Target, a DUF659 domain-containing protein from Glomeromycetes (possibly one domain of it): MYLPQIFENHLTQLKLMFESKPVAITMDETTDDCARSVVNTLFHFRTNTKLVSVDFLIQVNNSTIGSTLLTILTKYNIPFSLPRLFISDSAAYMKKCFHEVLKPVMPQLIHAPCCAHILNLIG

Starting design, a 94-residue minibinder: MSKLEISKKKVIEMVEKVREELSVPNVEEHMFLVMDLMELVKGEDAQKINMVMVDLYLLGVYAVENGDYSEEIMSDLEEMFNELIELVENAEEN

Computed backbone of the complex, before any changes:
């Protein structure tokens, strides 16, 4: 009973934080020792950097990464006009995701390499 | 002049142009980011350049979208961002 209410308040706060603002999106994939793929998605604008989703994916490829991000954007009510930067490593599937999945629906989006994760800005 | 030195000079000129175009409100935040970016470009610190260029780019986009600056700055912002990416890549090659 209380967990859904706390989760709902957190979600509402995140939606308000990024409402009507340009946003940089970082997606970082890691594989744990149990061979599970974990995808961390962060939103960033000015002083606000927030981990908005942690997704466990059975397969990590351009399609699953792309659909994951689009689902997250829809969940947080982020219009596809607001993302300006997609930040990831230079893996082939990330570049393919950007060109084949994200750019067609977010023409203003720019893919930026990340030599340091945006997490270094949390502090 | 080497490729890296040409790239540095070009980035510095672009950052100063963007700074002048964004100089009106919230000057302190822009000045802090520009000063940090200039020092990082001189030191070729690719990791920290990446961190600062994202903030400067998004702040510029936000200011334009709020009507604080003219839409004409958008091409300069994008060009600056692309030159910063190139500089980071050139710095990482060694």
């Amino acid at each position: 009973m209380y967990l859904p209410q706390i989760f709902e308040n957190h979600l509402t706060q995140l939606k308000l934080m990024f409402e009507s603002k340009p946003v940089a999106i970082t997606m970082d994939e890691t594989t744990d020792d149990c061979a599970r793929s974990v995808v961390n998605t962060l939103f960033h604008f000015r002083t606000n950097t927030k981990l908005v989703s942690v997704d466990f994916l059975i397969q990590v490829n351009n399609s699953t990464i792309g659909s994951t991000l689009l689902t997250i954007l829809t969940k947080y009510n982020i219009p596809f006009s607001l993302p300006r930067l997609f930040i990831s490593d230079s893996a082939a599937y990330m570049k393919k995701c950007f060109h084949e999945v994200l750019k067609p629906v977010m023409p203003q989006l720019i893919h930026a390499p990340c030599c340091a994760h945006i997490l270094n800005l949390i502090g | 002049m080497s490729k890296l030195e040409i790239s540095k000079k070009k980035v510095i000129e672009m950052v100063e142009k963007v700074r002048e175009e964004l100089s009106v409100p919230n000057v302190e935040e822009h000045m802090f980011l520009v000063m940090d970016l200039m020092e990082l470009v001189k030191g070729e610190d690719a990791q920290k350049i990446n961190m600062v260029m994202v903030d400067l780019y998004l702040l510029g986009v936000y200011a334009v979208e709020n009507g604080d600056y003219s839409e004409e700055i958008m091409s300069d912002l994008e060009e600056m961002f692309n030159e910063l990416i190139e500089l980071v890549e050139n710095a990482e090659e060694n």

The site was a largely nonpolar patch on the target's strands, including V23, A24, F45, L85, I87, I110 and A112, bordered by H44 and the loop residues P22, R46 and R84. The starting binder laid helix 3 across it, with helices 2 and 4 adding contacts. All structures and binding outcomes here were computed, not measured.

The first candidate swapped M to K at position 51, and predicted binding fell below that of the starting design. The binder's M51, in helix 3, had no steady hold on the target, yet with lysine the complex could not be modelled reliably. The contacts did not explain the loss.

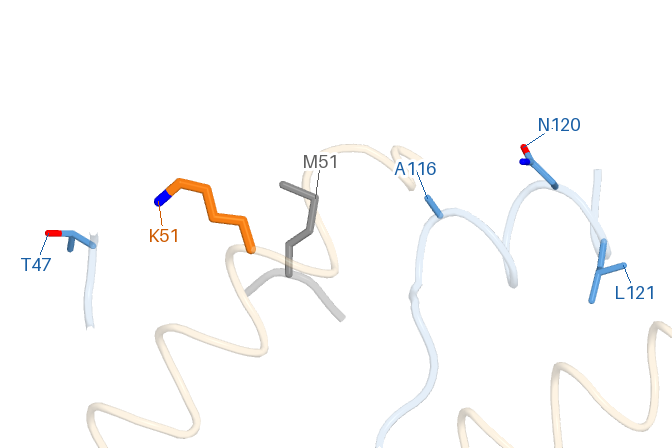
M to K at position 51 near target T47, A116, N120 and L121, with the old side chain gray, the new one orange and target residues blue. These views use one predicted model apiece and draw its polar contacts as dashes; the discussion ignores those that don't recur across predictions.

With L to I at position 58, predicted binding went down. This helix 3 leucine had nestled among target P22, V23, A24, H44, F45, R84 and L85, and isoleucine left the placement uncertain. Isoleucine is equally nonpolar but branches nearer the backbone, so shape probably mattered in this pocket.

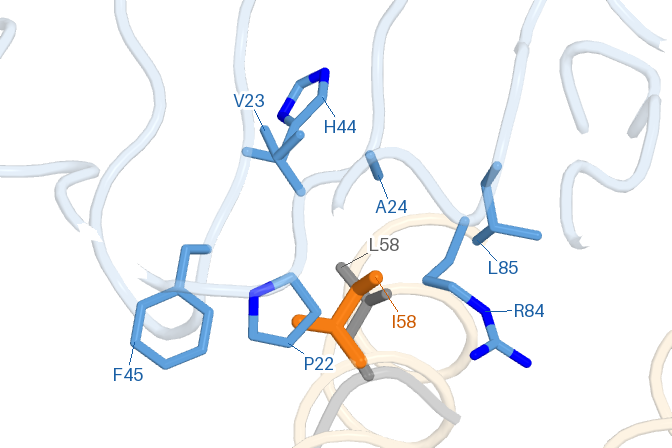
L to I at position 58, among target P22, V23, A24, H44, F45, R84 and L85.

The effect of Y to R at position 57 on predicted binding was negative. The helix 3 tyrosine had rested on target L85 and I110, whereas arginine gave no dependable pose. A charged side chain was probably a poor cover for those nonpolar residues.

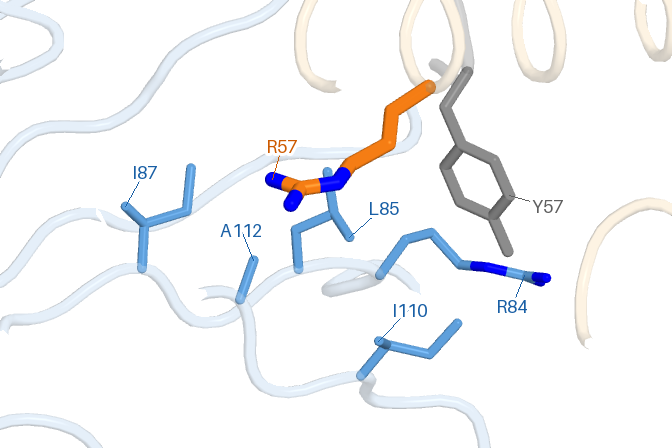
Y to R at position 57, overlaid on the earlier pose, with target R84, L85, I87, I110 and A112.

With V to Y at position 61, the modelled grip was looser than before. The valine, also in helix 3, had fitted against target P22 and R84. The variant found no convincing position, perhaps because the ring needed more room.

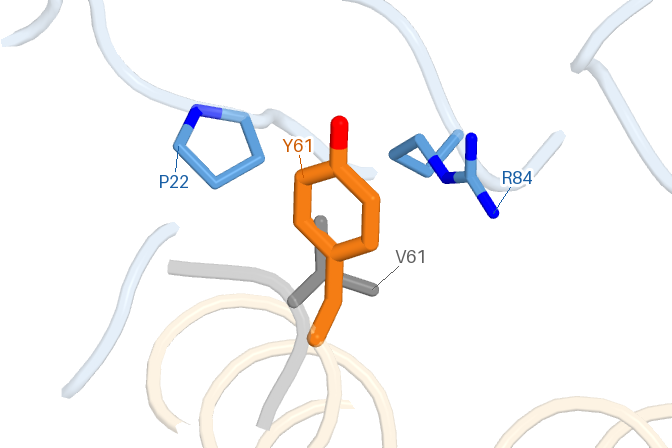
V to Y at position 61, beside target P22 and R84.

Pairing M to E at position 51 with F to S at position 81 produced weaker predicted binding. The binder's F81, in helix 4, had covered target L85, I110 and A112, which a small polar serine could hardly do. The pose became unreliable, and the two swaps could not be judged separately.

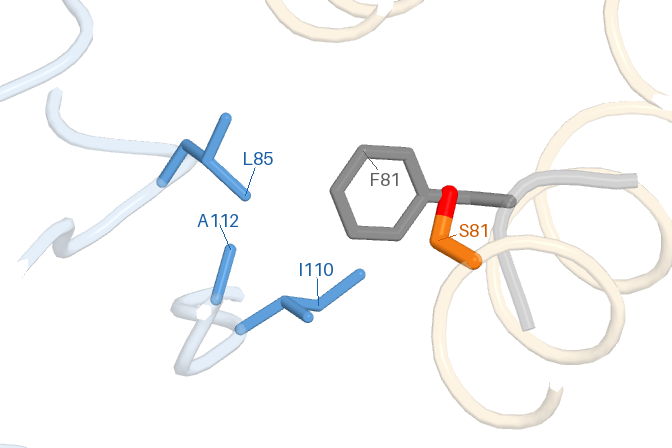
F to S at position 81, with target L85, I110 and A112.

For E to K at position 78, the prediction was strongly favorable, and this candidate became the best design so far. The helix 4 glutamate had leaned on target I110, while lysine made no lasting contact and the binder shifted. Binder V27 now met I110, and binder E72 and D76 formed salt bridges with target R46 in place of E29. Binder F81 left target L85 and I110. The gain seemed to come from this new seating.

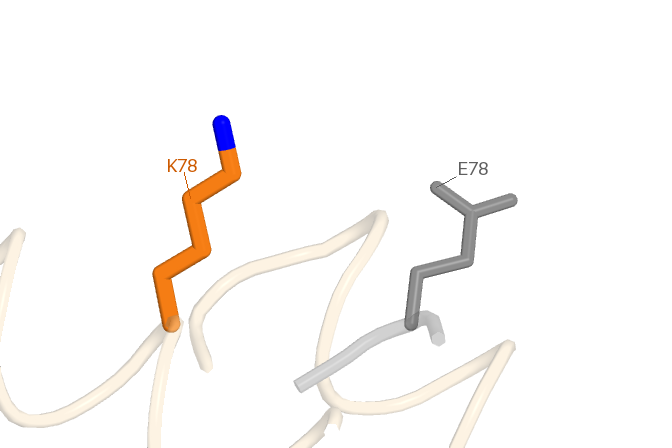
E to K at position 78, with the old binder overlaid on the new pose and no target residue close enough to draw.

Built on K78, the next candidate combined Y to G at position 57 with V to L at position 61, and showed a large predicted loss. No reliable pose remained. Glycine removed the ring lying on target L85 and tends to destabilize helices, while leucine added bulk beside target P22 and R84. Either could have been responsible.

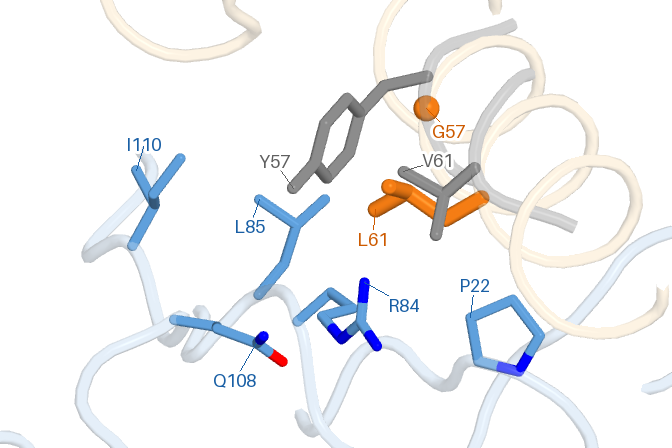
Y to G at position 57 and V to L at position 61, overlaid on the earlier pose, with target P22, R84, L85, Q108 and I110.

With E to Q at position 65 and I to T at position 73, predicted binding dropped. In helix 3, neutral glutamine reduced a salt bridge with target R84 to a glancing contact. In helix 4, threonine gave up isoleucine's faint touch on target R46. The pose moved, and binder E72 lost its bridge to R46. Weaker charge pairing was a plausible cause, though neither swap was tried alone.

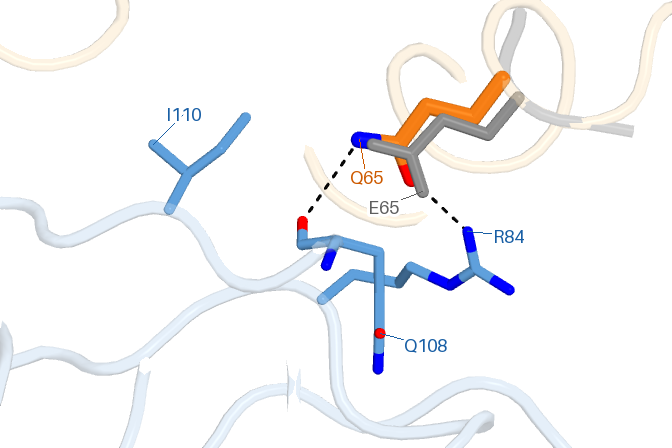
E to Q at position 65, with the old binder overlaid on the new pose, near target R84, Q108 and I110.

The effect of L to Y at position 58 on predicted binding was strongly negative. Leucine had filled the pocket around target V23, A24 and F45, and tyrosine could not be placed with confidence. Its rigid ring was probably too large.

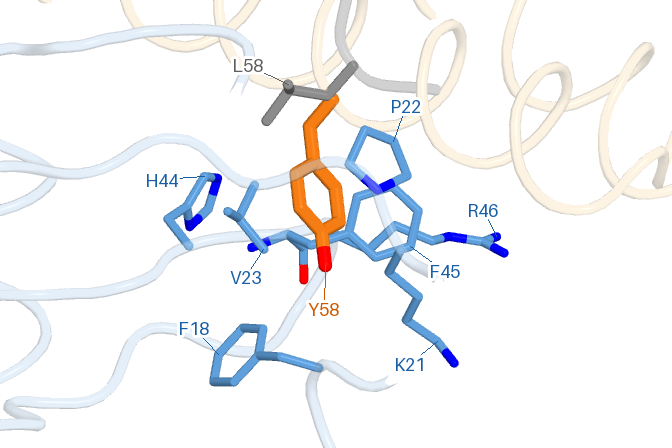
L to Y at position 58, overlaid on the earlier pose, with target F18, K21, P22, V23, H44, F45 and R46.

With I to E at position 85, the modelled grip was far looser. This helix 4 isoleucine no longer had a steady target contact, and glutamate only grazed target H111 and P113. The binder shifted, however, regaining some starting contacts but losing V27 on target I110 and the bridges from E72 and D76 to target R46. Undoing the seating that came with K78 probably explained the loss.

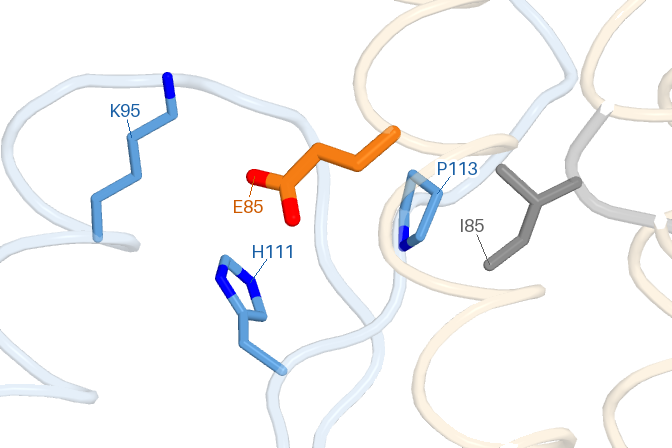
I to E at position 85, with the old binder overlaid on the new pose, near target K95, H111 and P113.

Together, L to Q at position 58 and V to T at position 61 produced much weaker predicted binding. Both put polar groups where nonpolar side chains had met target P22 and its neighbors, and the pose became uncertain. Burying such groups without partners is costly, though each swap's share was unknown.

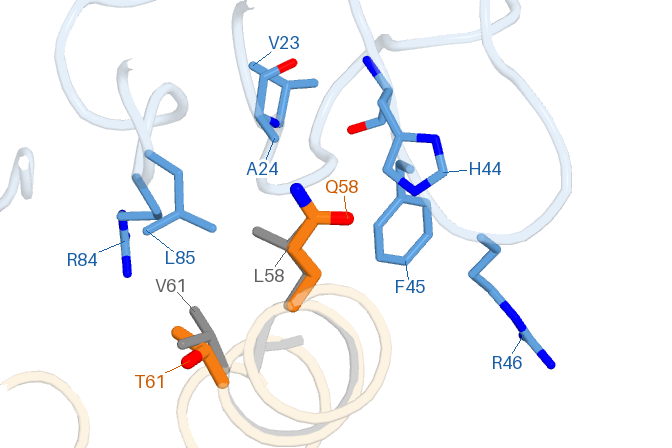
L to Q at position 58 and V to T at position 61, overlaid on the earlier pose, with target V23, A24, H44, F45, R46, R84 and L85.

For N to F at position 50 with I to E at position 85, the prediction was favorable, and both swaps joined K78 in the best design so far. In helix 3, asparagine had only brushed target P113, C114 and C115, whereas phenylalanine settled against target I87, A112, C114 and I118. Binder M31 and M35 also reached target L85 and A112, while binder E85 made no steady contact. Since E85 alone had fared badly, the new nonpolar packing of F50 was the likely source of the gain.

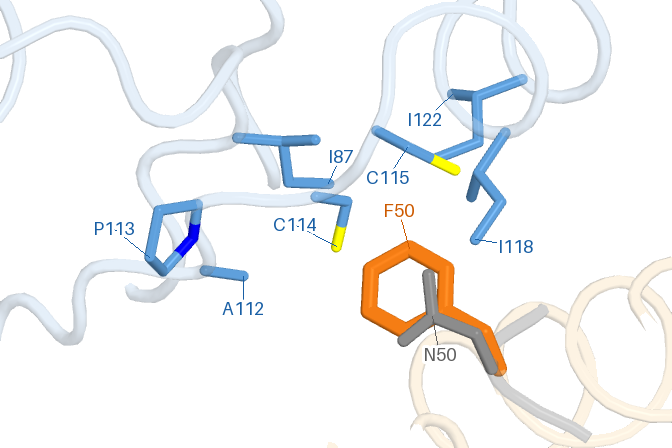
N to F at position 50, with target I87, A112, P113, C114, C115, I118 and I122.

Swapping L to Y at position 59 gave a predicted loss relative to that design. The helix 3 leucine had lain against target R46, and tyrosine kept that contact and added a hydrogen bond. Binder Y57, however, lost a hydrogen bond to target R84. The contacts offered no clear reason for the net loss.

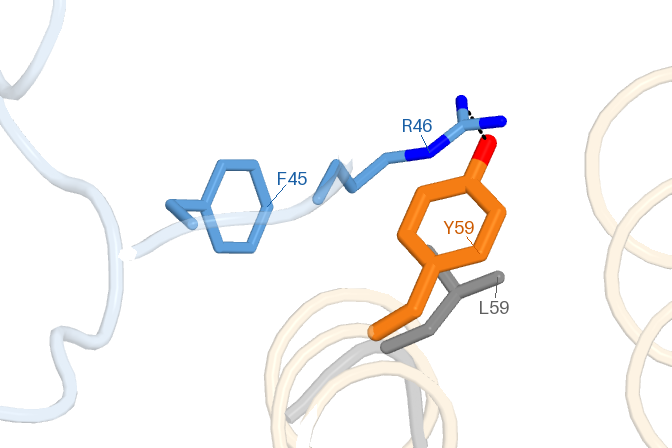
L to Y at position 59, beside target F45 and R46.

With L to E at position 58, predicted binding went down sharply. Leucine's packing around target V23, A24 and F45 gave way to an unreliable pose. A carboxylate would probably pay heavily for shedding water in this mostly nonpolar pocket.

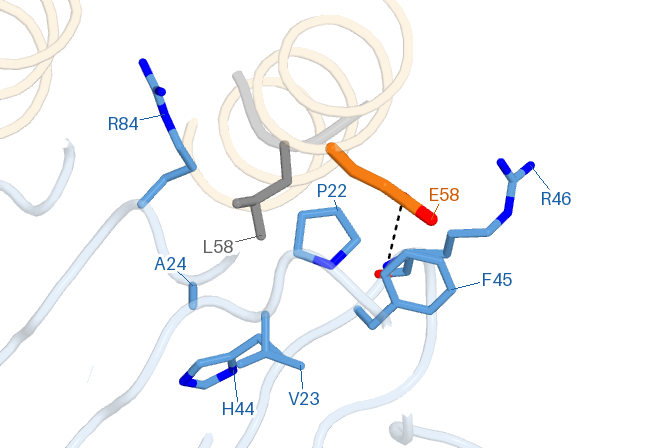
L to E at position 58, among target P22, V23, A24, H44, F45, R46 and R84.

The joint effect of F to V at position 32 and V to M at position 61 on predicted binding was negative. Valine lost the helix 2 phenylalanine's light touch on target H111. Methionine still met target P22 and R84, but binder Y57 and L58 lost contacts with R84. The longer side chain may have nudged that arginine aside, though the swaps were not separated.

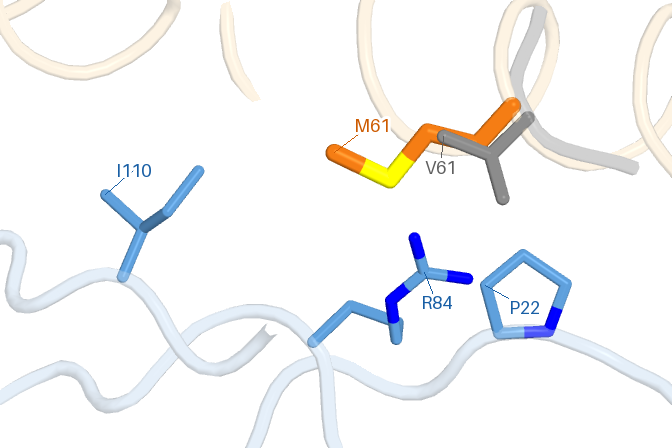
V to M at position 61, with target P22, R84 and I110.

With L to W at position 58 and E to M at position 65, the modelled grip was much looser. Tryptophan probably overfilled leucine's pocket, and methionine could not keep the salt bridge to target R84. No trustworthy pose emerged, and either swap may have contributed.

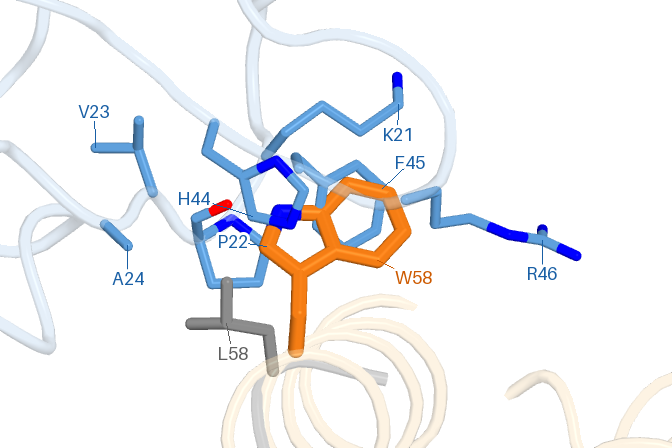
L to W at position 58, overlaid on the earlier pose, with target K21, P22, V23, A24, H44, F45 and R46.

Swapping V to K at position 54 produced far weaker predicted binding. The helix 3 valine had sat on target L85, and with lysine the binder had no convincing placement. A long, charged side chain seemed ill suited to this nonpolar part of the interface.

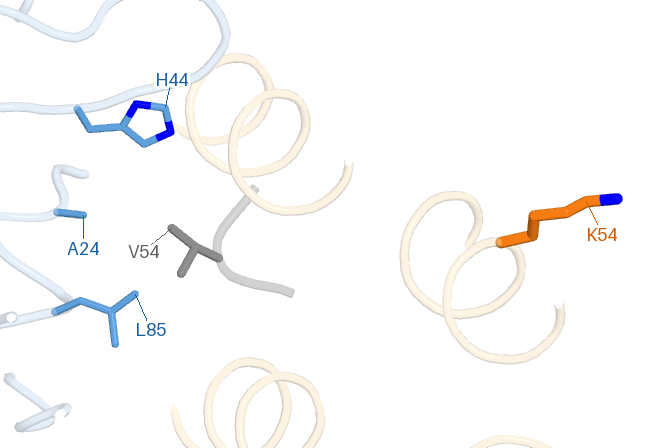
V to K at position 54, overlaid on the earlier pose, with target A24, H44 and L85.

For I to D at position 73, the prediction was favorable, and the swap was carried into the best design so far. Isoleucine had only skimmed target R46, whereas aspartate formed a salt bridge with it. That pairing apparently outweighed the loss of binder Y57's hydrogen bond to target R84.

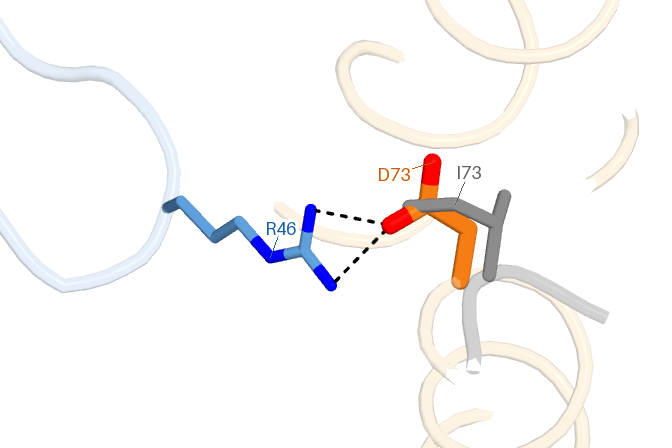
I to D at position 73, beside target R46.

Combining M to T at position 51 with L to Q at position 59 gave a predicted loss against the D73 design. Threonine just reached target L121, where methionine had made no steady contact, and glutamine traded leucine's packing on target R46 for a hydrogen bond. As with tyrosine at position 59, a new hydrogen bond came without a gain, although here either swap could have been the cause.

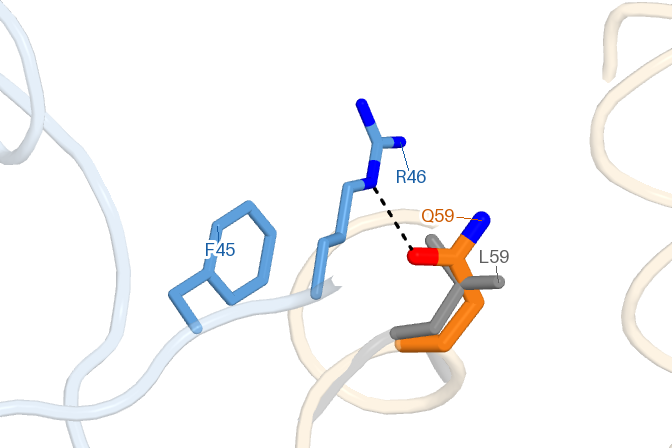
L to Q at position 59, beside target F45 and R46.

The best design overall carried N to F at position 50, I to D at position 73, E to K at position 78 and I to E at position 85. It was predicted to bind far better than the start, with a confidently modelled interface.

Final design: MSKLEISKKKVIEMVEKVREELSVPNVEEHMFLVMDLMELVKGEDAQKIFMVMVDLYLLGVYAVENGDYSEEDMSDLKEMFNELEELVENAEEN

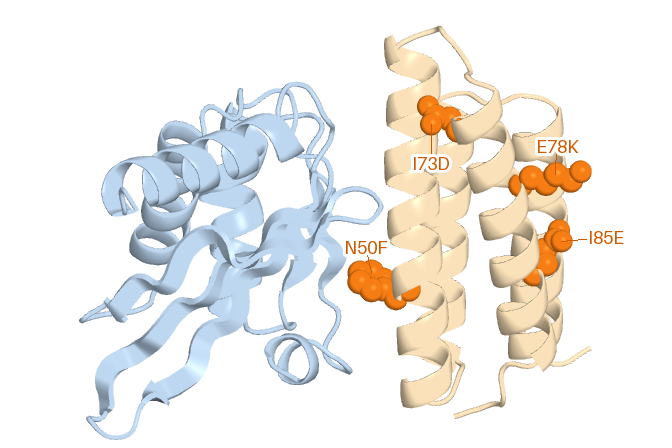
The whole final complex, with the target pale blue, the binder pale orange and side chains that differ from the start as orange spheres.

Against this target, the predictions favored a close-fitting nonpolar face on binder helix 3. Its center was L58, in the pocket around target V23, A24 and F45, where every replacement lost ground. Around it, V54 and Y57 covered target L85, compact V61 met target P22 and R84, and F50 reached target I87, A112 and C114. Binder Y62 on target F45, the hydrogen bond from binder D55 to target H44, and helix 2 packing on target I110 were also present but were not tested alone.

At the rim, the predictions favored acids facing the target's arginines, with binder E65 at R84 and binder D73 and D76 at R46. They also preferred lysine to glutamate at binder position 78, apparently for the pose it allowed. They disfavored positive charge at positions 54 and 57, added bulk at 58 or 61, polar groups at 58, replacing M51 or L59, and glutamate at 85 without F50.